# Minibinder designs against a Y-family DNA polymerase little finger domain

The target is a DNA polymerase Y-family little finger domain-containing protein from Pentapetalae.

Target sequence: MLVVEHWLNELCEELCERLQSDLNQNKRIAHTLTLHARAFKAGDSESHNKFPSKSCPLRYGAAKMKEDALYLFQAGLRDYLGSCRIKIHGGQHSGWRITSLSVSASKIVPIPSVSSY

Starting binder sequence: RRRLFVLLPVRPDEDEITATGYFLGAENVEGVSPEELAEARARYKEHRRALREREARAVAEGLDVNAEMERFFQEQLARVRAILAAQ

The two are predicted to dock like this:
Amino acid sequence: MLVVEHWLNELCEELCERLQSDLNQNKRIAHTLTLHARAFKAGDSESHNKFPSKSCPLRYGAAKMKEDALYLFQAGLRDYLGSCRIKIHGGQHSGWRITSLSVSASKIVPIPSVSSY
Amino acid sequence: RRRLFVLLPVRPDEDEITATGYFLGAENVEGVSPEELAEARARYKEHRRALREREARAVAEGLDVNAEMERFFQEQLARVRAILAAQ
């Protein structure tokens, strides 16, 4: 789990840079943060339970995005391991691994012009 | 066992901005040594630099930046798949 958190943090920093660049260039704000992952259960190449994507409102800022992405990952992992009947107890892990992680920002809309009314 | 994290560029042609990473080997295994983590971080930083360089070159040369980033994405994905197939 610690290794996954480290790499989620790196992905969030990259996403944050891209969001800031998009905001500056295109004057748009993204509203939804989504975590995707791929997981594989060792020893069973035929059994494929999808790691569920999880979403939440996007909060701009690297620290906030890191916190939210980790929460989404933990929620998705809990559901994934539950569907595989794998016990999660005190950080226990067995027979599974994460092969990819993705964070995305969507529901991107133009910033409303400030029309003082 | 090699541990590789490959940062992929933003997906083009969608109303979505994405950052994606791939792991090789057992990246979710506890007990990764500080040295192994430091090597993985160095490799990730190299990938980030290559990504930024490719993007900056596309802009400077007046290329279609989204198309260049998609090509970079496909190149990195193919490399990751080749490494996984060799395992």
């Amino acid at each position: 789990m610690l290794v996954v958190e480290h790499w989620l943090n790196e992905l969030c920093e990259e996403l944050c840079e891209r969001l800031q660049s998009d905001l500056n260039q295109n004057k748009r704000i993204a509203h939804t943060l989504t975590l995707h992952a791929r997981a594989f259960k060792a020893g069973d190449s035929e059994s494929h339970n999808k790691f569920p994507s999880k979403s939440c409102p996007l909060r701009y800022g690297a620290a906030k995005m890191k916190e939210d992405a980790l929460y989404l990952f933990q929620a998705g992992l809990r559901d994934y391991l539950g569907s595989c009947r794998i016990k999660i107890h005190g950080g226990q892990h067995s027979g599974w691994r994460i092969t990819s992680l993705s964070v995305s920002a969507s529901k991107i809309v133009p910033i409303p012009s400030v029309s003082s009314y | 066992r090699r541990r590789l994290f490959v940062l992929l560029p933003v997906r083009p042609d969608e109303d979505e901005i994405t950052a994606t990473g791939y792991f090789l080997g057992a990246e979710n295994v506890e007990g990764v040594s500080p040295e192994e983590l430091a090597e993985a971080r160095a490799r990730y930083k190299e990938h980030r630099r290559a990504l930024r360089e490719r993007e900056a070159r596309a802009v400077a040369e007046g290329l279609d930046v989204n198309a260049e980033m998609e090509r970079f994405f496909q190149e990195q994905l193919a490399r990751v798949r080749a490494i996984l197939a060799a395992q």

All structures here are computed, and all outcomes are predictions from the modelled interface rather than measurements.

Design 1. The binder receives Thr20→Met and Arg52→Asn. Thr20, on its third strand, hydrogen-bonds to target Ser102, and Arg52, on its first helix, forms salt bridges with target Glu14 and Glu17. The changes make for an essentially unchanged binder in the prediction, so the starting design remains the incumbent. Met20 still rests against Ser102, while Asn52 has no lasting contact. Neither the hydrogen bond nor these salt bridges seem essential here.

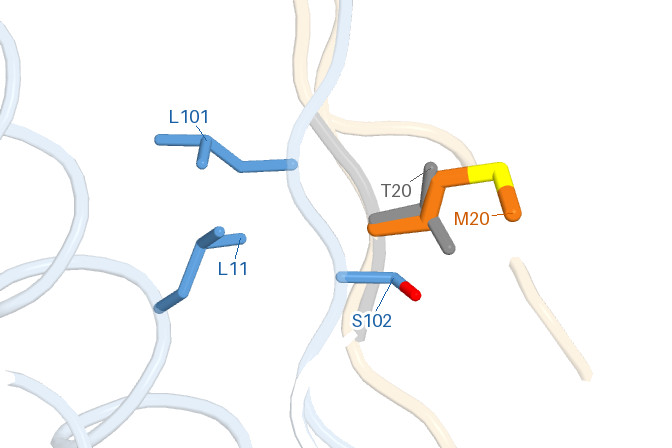
Thr20→Met beside target Leu11, Leu101 and Ser102, with the old side chain gray, the new one orange and target residues blue. Each close-up shows one of several predicted models, with close polar atoms joined by dashes; the text goes by what most predictions agree on, which may be fewer bonds.

Design 2. Gly21→Thr is paired with Leu37→Arg. Gly21 makes a backbone hydrogen bond with target Leu101, and the helical Leu37 lies against target His6. The variant is predicted to bind less strongly than the incumbent and is dropped. It has no reliable pose, so contacts cannot explain the loss, though both changes put polar groups where nonpolar ones may be preferred.

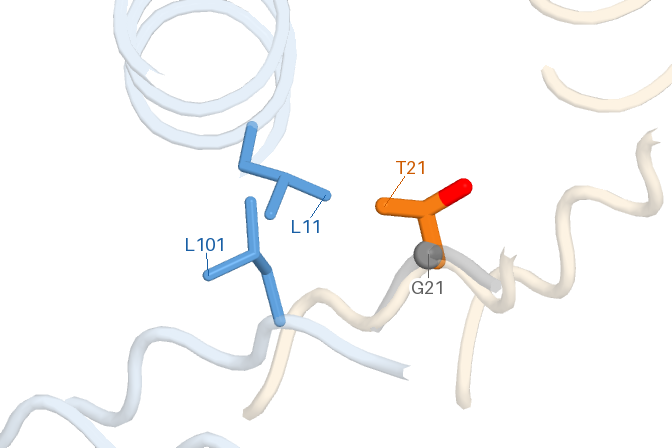
Gly21→Thr with target Leu11 and Leu101.

Design 3. The changes are Leu7→Lys and Ile17→Thr. Leu7 touches target Glu14, while Ile17 nestles among target Leu15, Arg18, Asp22 and Ile108 and pairs its backbone with Ala105. If both are made, the binder is expected to bind far worse, so the incumbent stays. The modelled placement is uncertain. Threonine may be too small and polar to fill the isoleucine's site, but Lys7 could also be responsible.

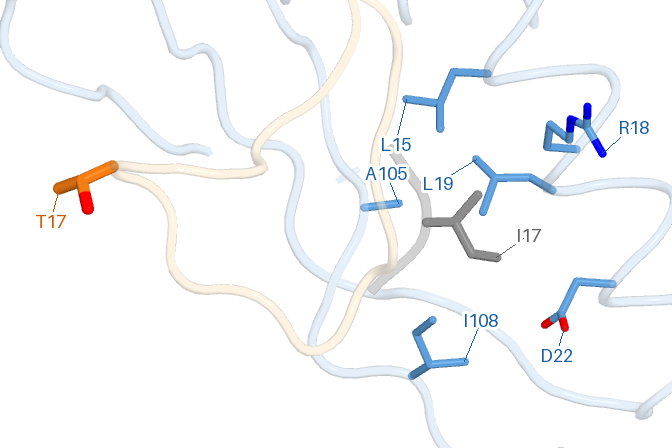
Ile17→Thr, with the variant laid onto the earlier pose, among target Leu15, Arg18, Leu19, Asp22, Ala105 and Ile108.

Design 4. Glu16→Gly comes with Ala26→Pro. Glu16, on the third strand, hydrogen-bonds to target Ser104, and the loop residue Ala26 has no regular partner. Owing to the pair, the modelled complex strengthens greatly, and this becomes the incumbent. Gly16 only grazes target Ala105 and Ile108, as Pro26 does target Arg97. Elsewhere, binder Leu4 and Val6 replace Phe5 against target Trp7, and Leu8 reaches target Glu14. The gain may come from this reseating of the first strand, though neither change can be credited alone.

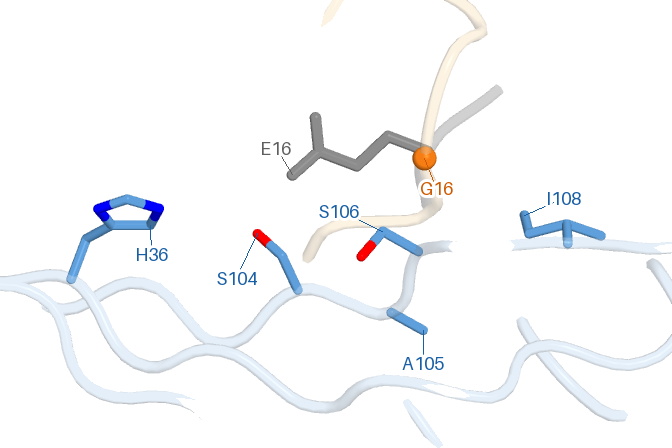
Glu16→Gly near target His36, Ser104, Ala105, Ser106 and Ile108.

Design 5. Next are Gly21→Asn and Lys45→Asn. Gly21 pairs with the backbone of target Leu101, and the helical Lys45 forms a salt bridge with target Glu10. Judged against the incumbent, they confer greatly diminished predicted binding and are not kept. No dependable pose emerges. A polar amide probably suits the hydrophobic surroundings of position 21 poorly, and removing the lysine's charge may add to the cost.

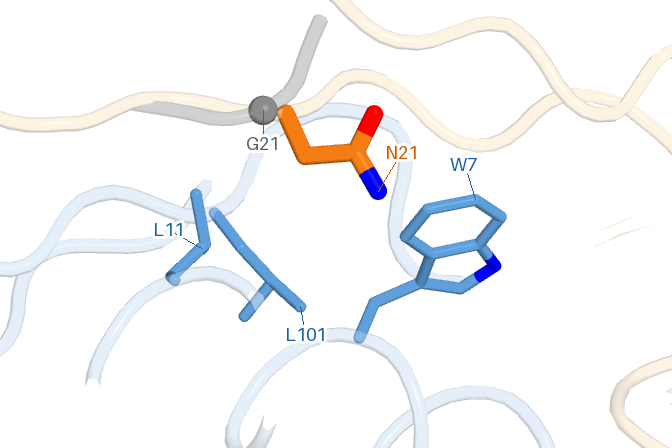
Gly21→Asn with target Trp7, Leu11 and Leu101.

Design 6. Arg11→Glu accompanies Glu27→Asp. Binder Arg11 has no consistent target contact, while the loop backbone at Glu27 hydrogen-bonds to target Arg97. These make for a much worse predicted binder, and the incumbent stands. Neither new residue holds on to the target, and binder Leu4, Val6 and Leu8 lose their contacts as Phe5 returns to target Trp7. The effect looks indirect, perhaps undoing the arrangement gained in design 4.

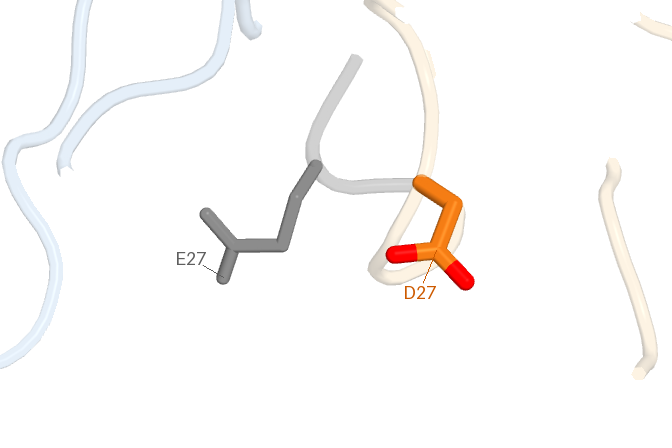
Glu27→Asp, with the old binder laid onto the new pose and no target residue close enough to draw.

Design 7. Thr18→Trp and Phe23→Leu both fall on the third strand. Thr18 hydrogen-bonds to target Ser104 and Arg18, and Phe23 lies against target Trp7 and the stretch from Ile98 to Leu101. The variant seems, by computation, to bind far less strongly and is discarded. Trp18 touches target His36, Ser102 and Ser104 but gives up the hydrogen bond to Ser104. Leu23 keeps the backbone pairing yet packs against only Trp7 and Leu101, suggesting that it underfills a site suited to an aromatic ring.

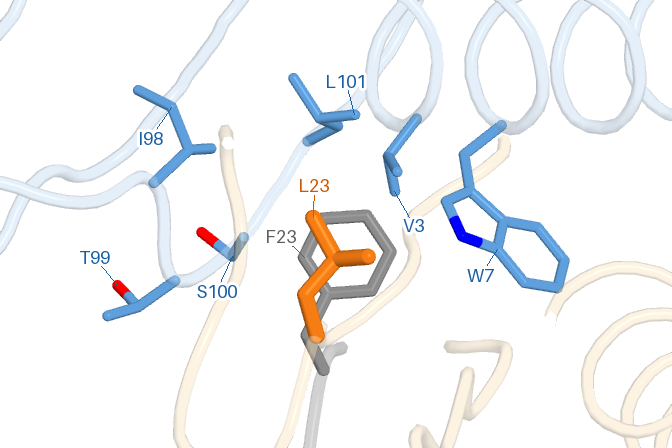
Phe23→Leu among target Val3, Trp7, Ile98, Thr99, Ser100 and Leu101.

Design 8. The first helix takes Tyr44→Arg and Arg52→Glu. Tyr44 covers target Trp7 and Glu10, and Arg52 bridges to target Glu14 and Glu17. With these made, the binder is expected to bind far worse, leaving the incumbent in place. Arg44 forms salt bridges with all three glutamates but leaves Trp7, and Glu52 makes no lasting contact. The new bridges apparently cannot offset losing the ring, placing an acid near an acidic surface, or both.

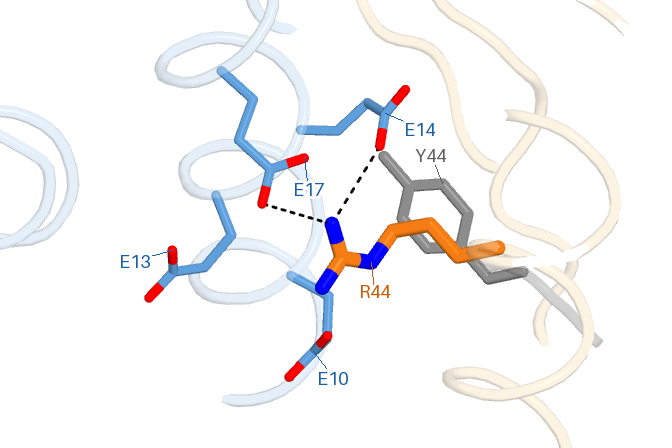
Tyr44→Arg, with the old binder laid onto the new pose, near target Glu10, Glu13, Glu14 and Glu17.

Design 9. Thr20→His is combined with Glu27→Asp. Thr20 hydrogen-bonds to target Ser102, and the Glu27 backbone to target Arg97. The computed complex weakens greatly, and both changes are dropped. His20 touches Ser102 without the hydrogen bond, Asp27 only brushes Arg97, and binder Leu4 and Leu8 lose contact again. Since design 1 tolerates losing Thr20 and design 6 shares Asp27, suspicion falls on the aspartate, although it is never tested alone.

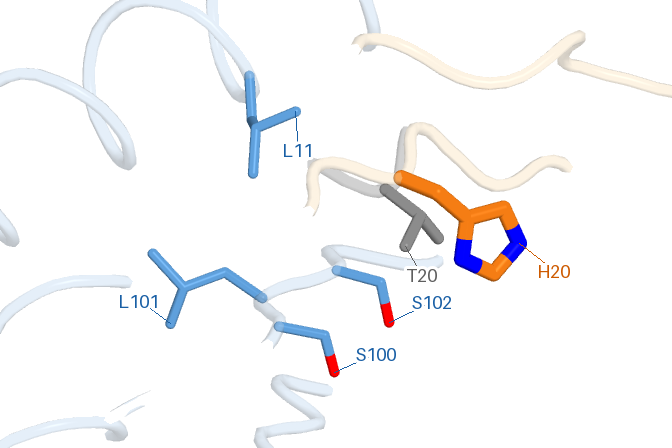
Thr20→His with target Leu11, Ser100, Leu101 and Ser102.

Design 10. The changes are Ala19→Gln and Arg41→Ser. Ala19 sits against target Leu11, Glu14 and Leu15 and pairs its backbone with Val103, while the helical Arg41 forms a salt bridge with target Glu10. Relative to the incumbent, predicted binding is greatly diminished, and neither is kept. Ser41 hydrogen-bonds to target His6 and Glu10. Gln19 loses Leu11, and binder Leu4, Val6 and Leu8 leave the target. Glutamine may be too long and polar for this snug position.

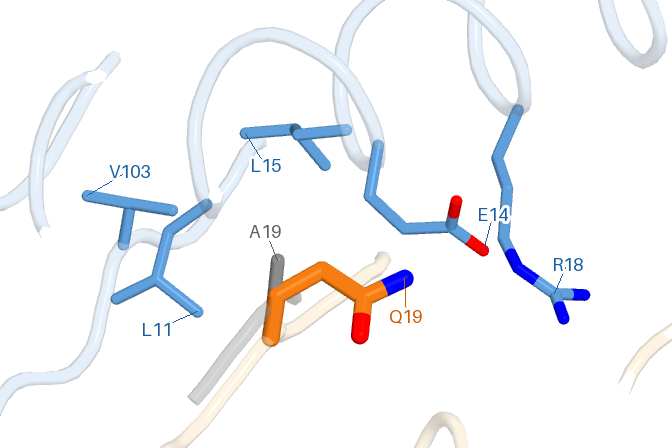
Ala19→Gln among target Leu11, Glu14, Leu15, Arg18 and Val103.

Design 11. Gly21→Leu is paired with Arg41→Ser. Gly21 offers only its backbone bond to target Leu101, and Arg41 bridges to target Glu10. Against the target, the pair makes for a better predicted binder, which becomes the incumbent. Leu21 keeps the backbone bond and adds packing against target Trp7 and Leu11, while Ser41 hydrogen-bonds to target His6. Leucine probably fills a hydrophobic gap, which would also explain the results with the more polar threonine and asparagine. Ser41 is evidently acceptable here, pointing to Gln19 as the problem in design 10.

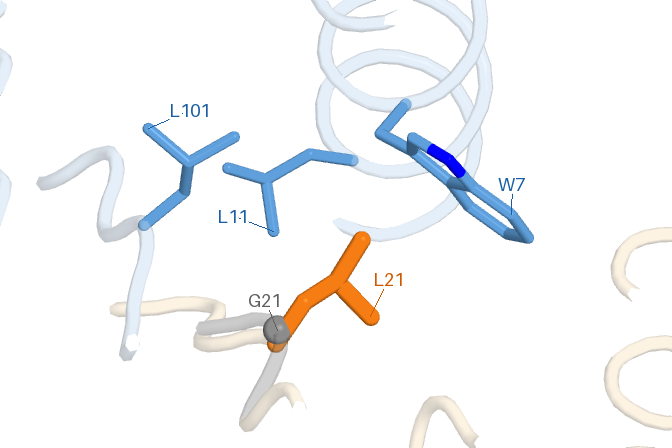
Gly21→Leu with target Trp7, Leu11 and Leu101.

Design 12. Val6→Pro comes with Ser41→Lys. Val6, on the first strand, touches target Trp7, and Ser41 hydrogen-bonds to target His6. The variant appears in the model to bind less strongly than the incumbent and is set aside. Pro6 still meets Trp7, but Lys41 merely rests on His6, and binder Leu37 and Lys45 lose their contacts with target His6 and Glu10, respectively. Proline lacks a backbone NH and may disturb the strand, while lysine may unsettle its helical neighbours.

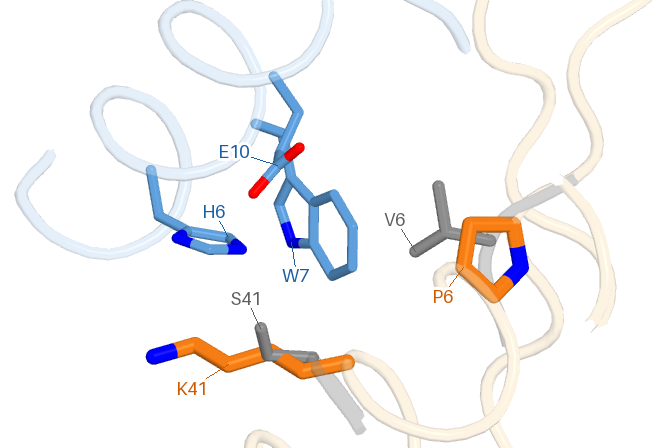
Ser41→Lys and Val6→Pro near target His6, Trp7 and Glu10.

Design 13. Val6→Pro is now joined by Ala19→Leu. Val6 touches target Trp7, and Ala19 lies against target Glu14 and Leu15. If these are made, the binder is expected to bind worse, so the incumbent stays. Pro6 retains Trp7 and Leu19 additionally reaches target Arg18, but binder Ile17 loses target Asp22 and Ile108. The larger side chain may lever this end of the strand away, though the proline could account for the loss.

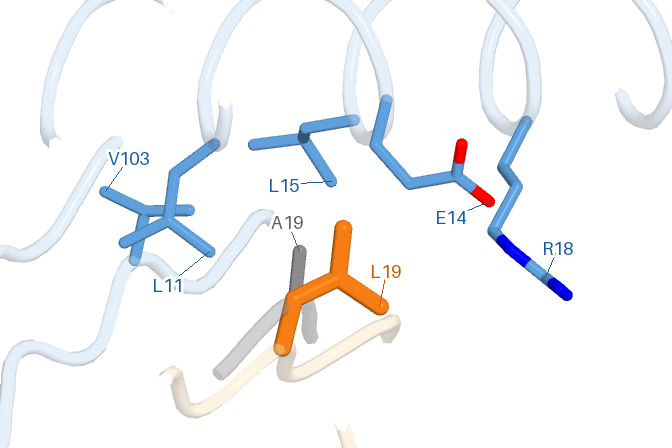
Ala19→Leu among target Leu11, Glu14, Leu15, Arg18 and Val103.

Design 14. Pro12→Leu and Leu24→Arg alter the second and third strands, at positions with no regular target contact. Owing to them, the modelled complex strengthens, giving a new incumbent. Leu12 only skims target Arg18, and Arg24 has no steady partner. Binder Val10 and Glu55 now engage target Arg18, and the backbone of binder Glu14 bonds to target Arg28, while Ile17 loses some packing. The benefit is probably indirect and cannot be assigned to either change.

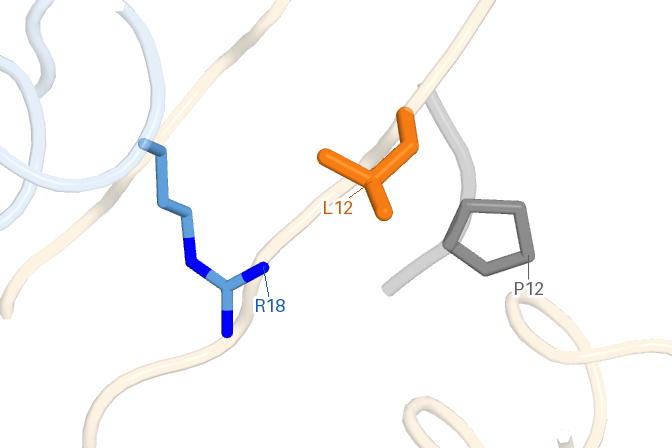
Pro12→Leu beside target Arg18.

Design 15. Ile17→Gln accompanies Glu30→Phe. Ile17 lies against target Leu15, Arg18 and Asp22, and the loop residue Glu30 hydrogen-bonds to the target backbone from Met1 to Val4. Judged against the incumbent, they confer greatly diminished predicted binding and are dropped. The pose shifts, Gln17 detaches, and Phe30 settles against target Val3, Trp7, Ile98, Thr99 and Leu101. Two anchors are likely lost together: hydrophobic packing at position 17 and a carboxylate capping the start of the target helix.

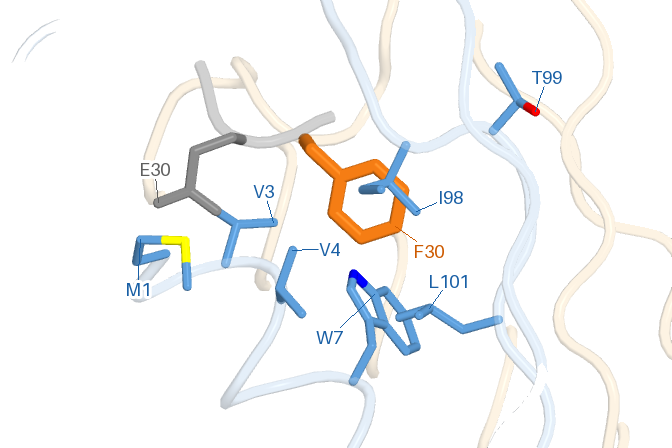
Glu30→Phe near target Met1, Val3, Val4, Trp7, Ile98, Thr99 and Leu101.

Design 16. The changes are Val32→Thr and Tyr44→Lys. The loop residue Val32 touches target Val3, and Tyr44 covers target Trp7 and Glu10. They make for a far worse predicted binder and are not kept. There is no trustworthy pose to interpret, but, as in design 8, a positive charge may be a poor substitute for the ring at position 44.

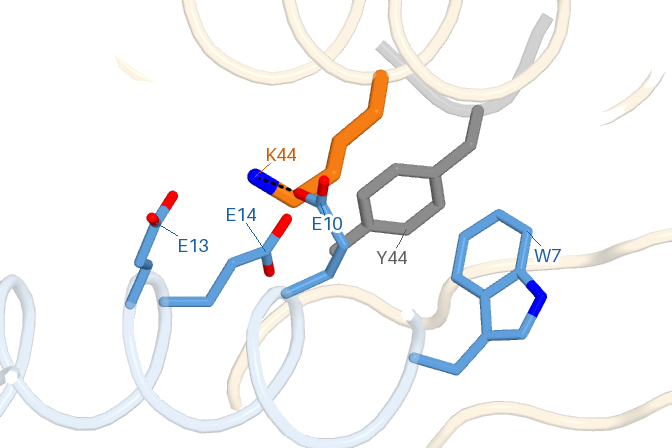
Tyr44→Lys near target Trp7, Glu10, Glu13 and Glu14.

The best overall is design 14, which carries Pro12→Leu, Glu16→Gly, Gly21→Leu, Leu24→Arg, Ala26→Pro and Arg41→Ser. Its interface is confidently modelled, and its predicted binding is far better than that of the start.

Final binder sequence: RRRLFVLLPVRLDEDGITATLYFRGPENVEGVSPEELAEASARYKEHRRALREREARAVAEGLDVNAEMERFFQEQLARVRAILAAQ

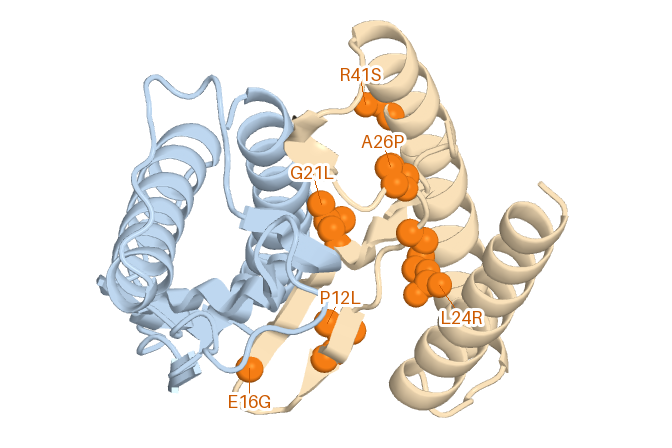
The final complex, with the target pale blue, the binder pale orange and side chains that differ from the start as orange spheres.

The predictions favor a binder strand that pairs with the target backbone from Thr99 to Ala105 and turns nonpolar side chains toward the target helix: isoleucine at 17, a small alanine at 19, leucine at 21 and an aromatic ring at 23. Target Trp7 is the hub, surrounded by binder Leu4, Val6, Leu21, Phe23, Leu37, Ala40 and Tyr44. Around this core, binder Glu30 caps the target helix, Lys45, Arg48 and the apparently dispensable Arg52 meet target Glu10, Glu14 and Glu17, and Glu55 pairs with target Arg18.

Because changes come in pairs, individual effects remain inferences. On that basis, the predictions favor keeping Gly16 and Pro26, and avoiding polar side chains at 17 and 21, bulk at 19, proline at 6, aspartate at 27, and the loss of the rings at 23 and 44.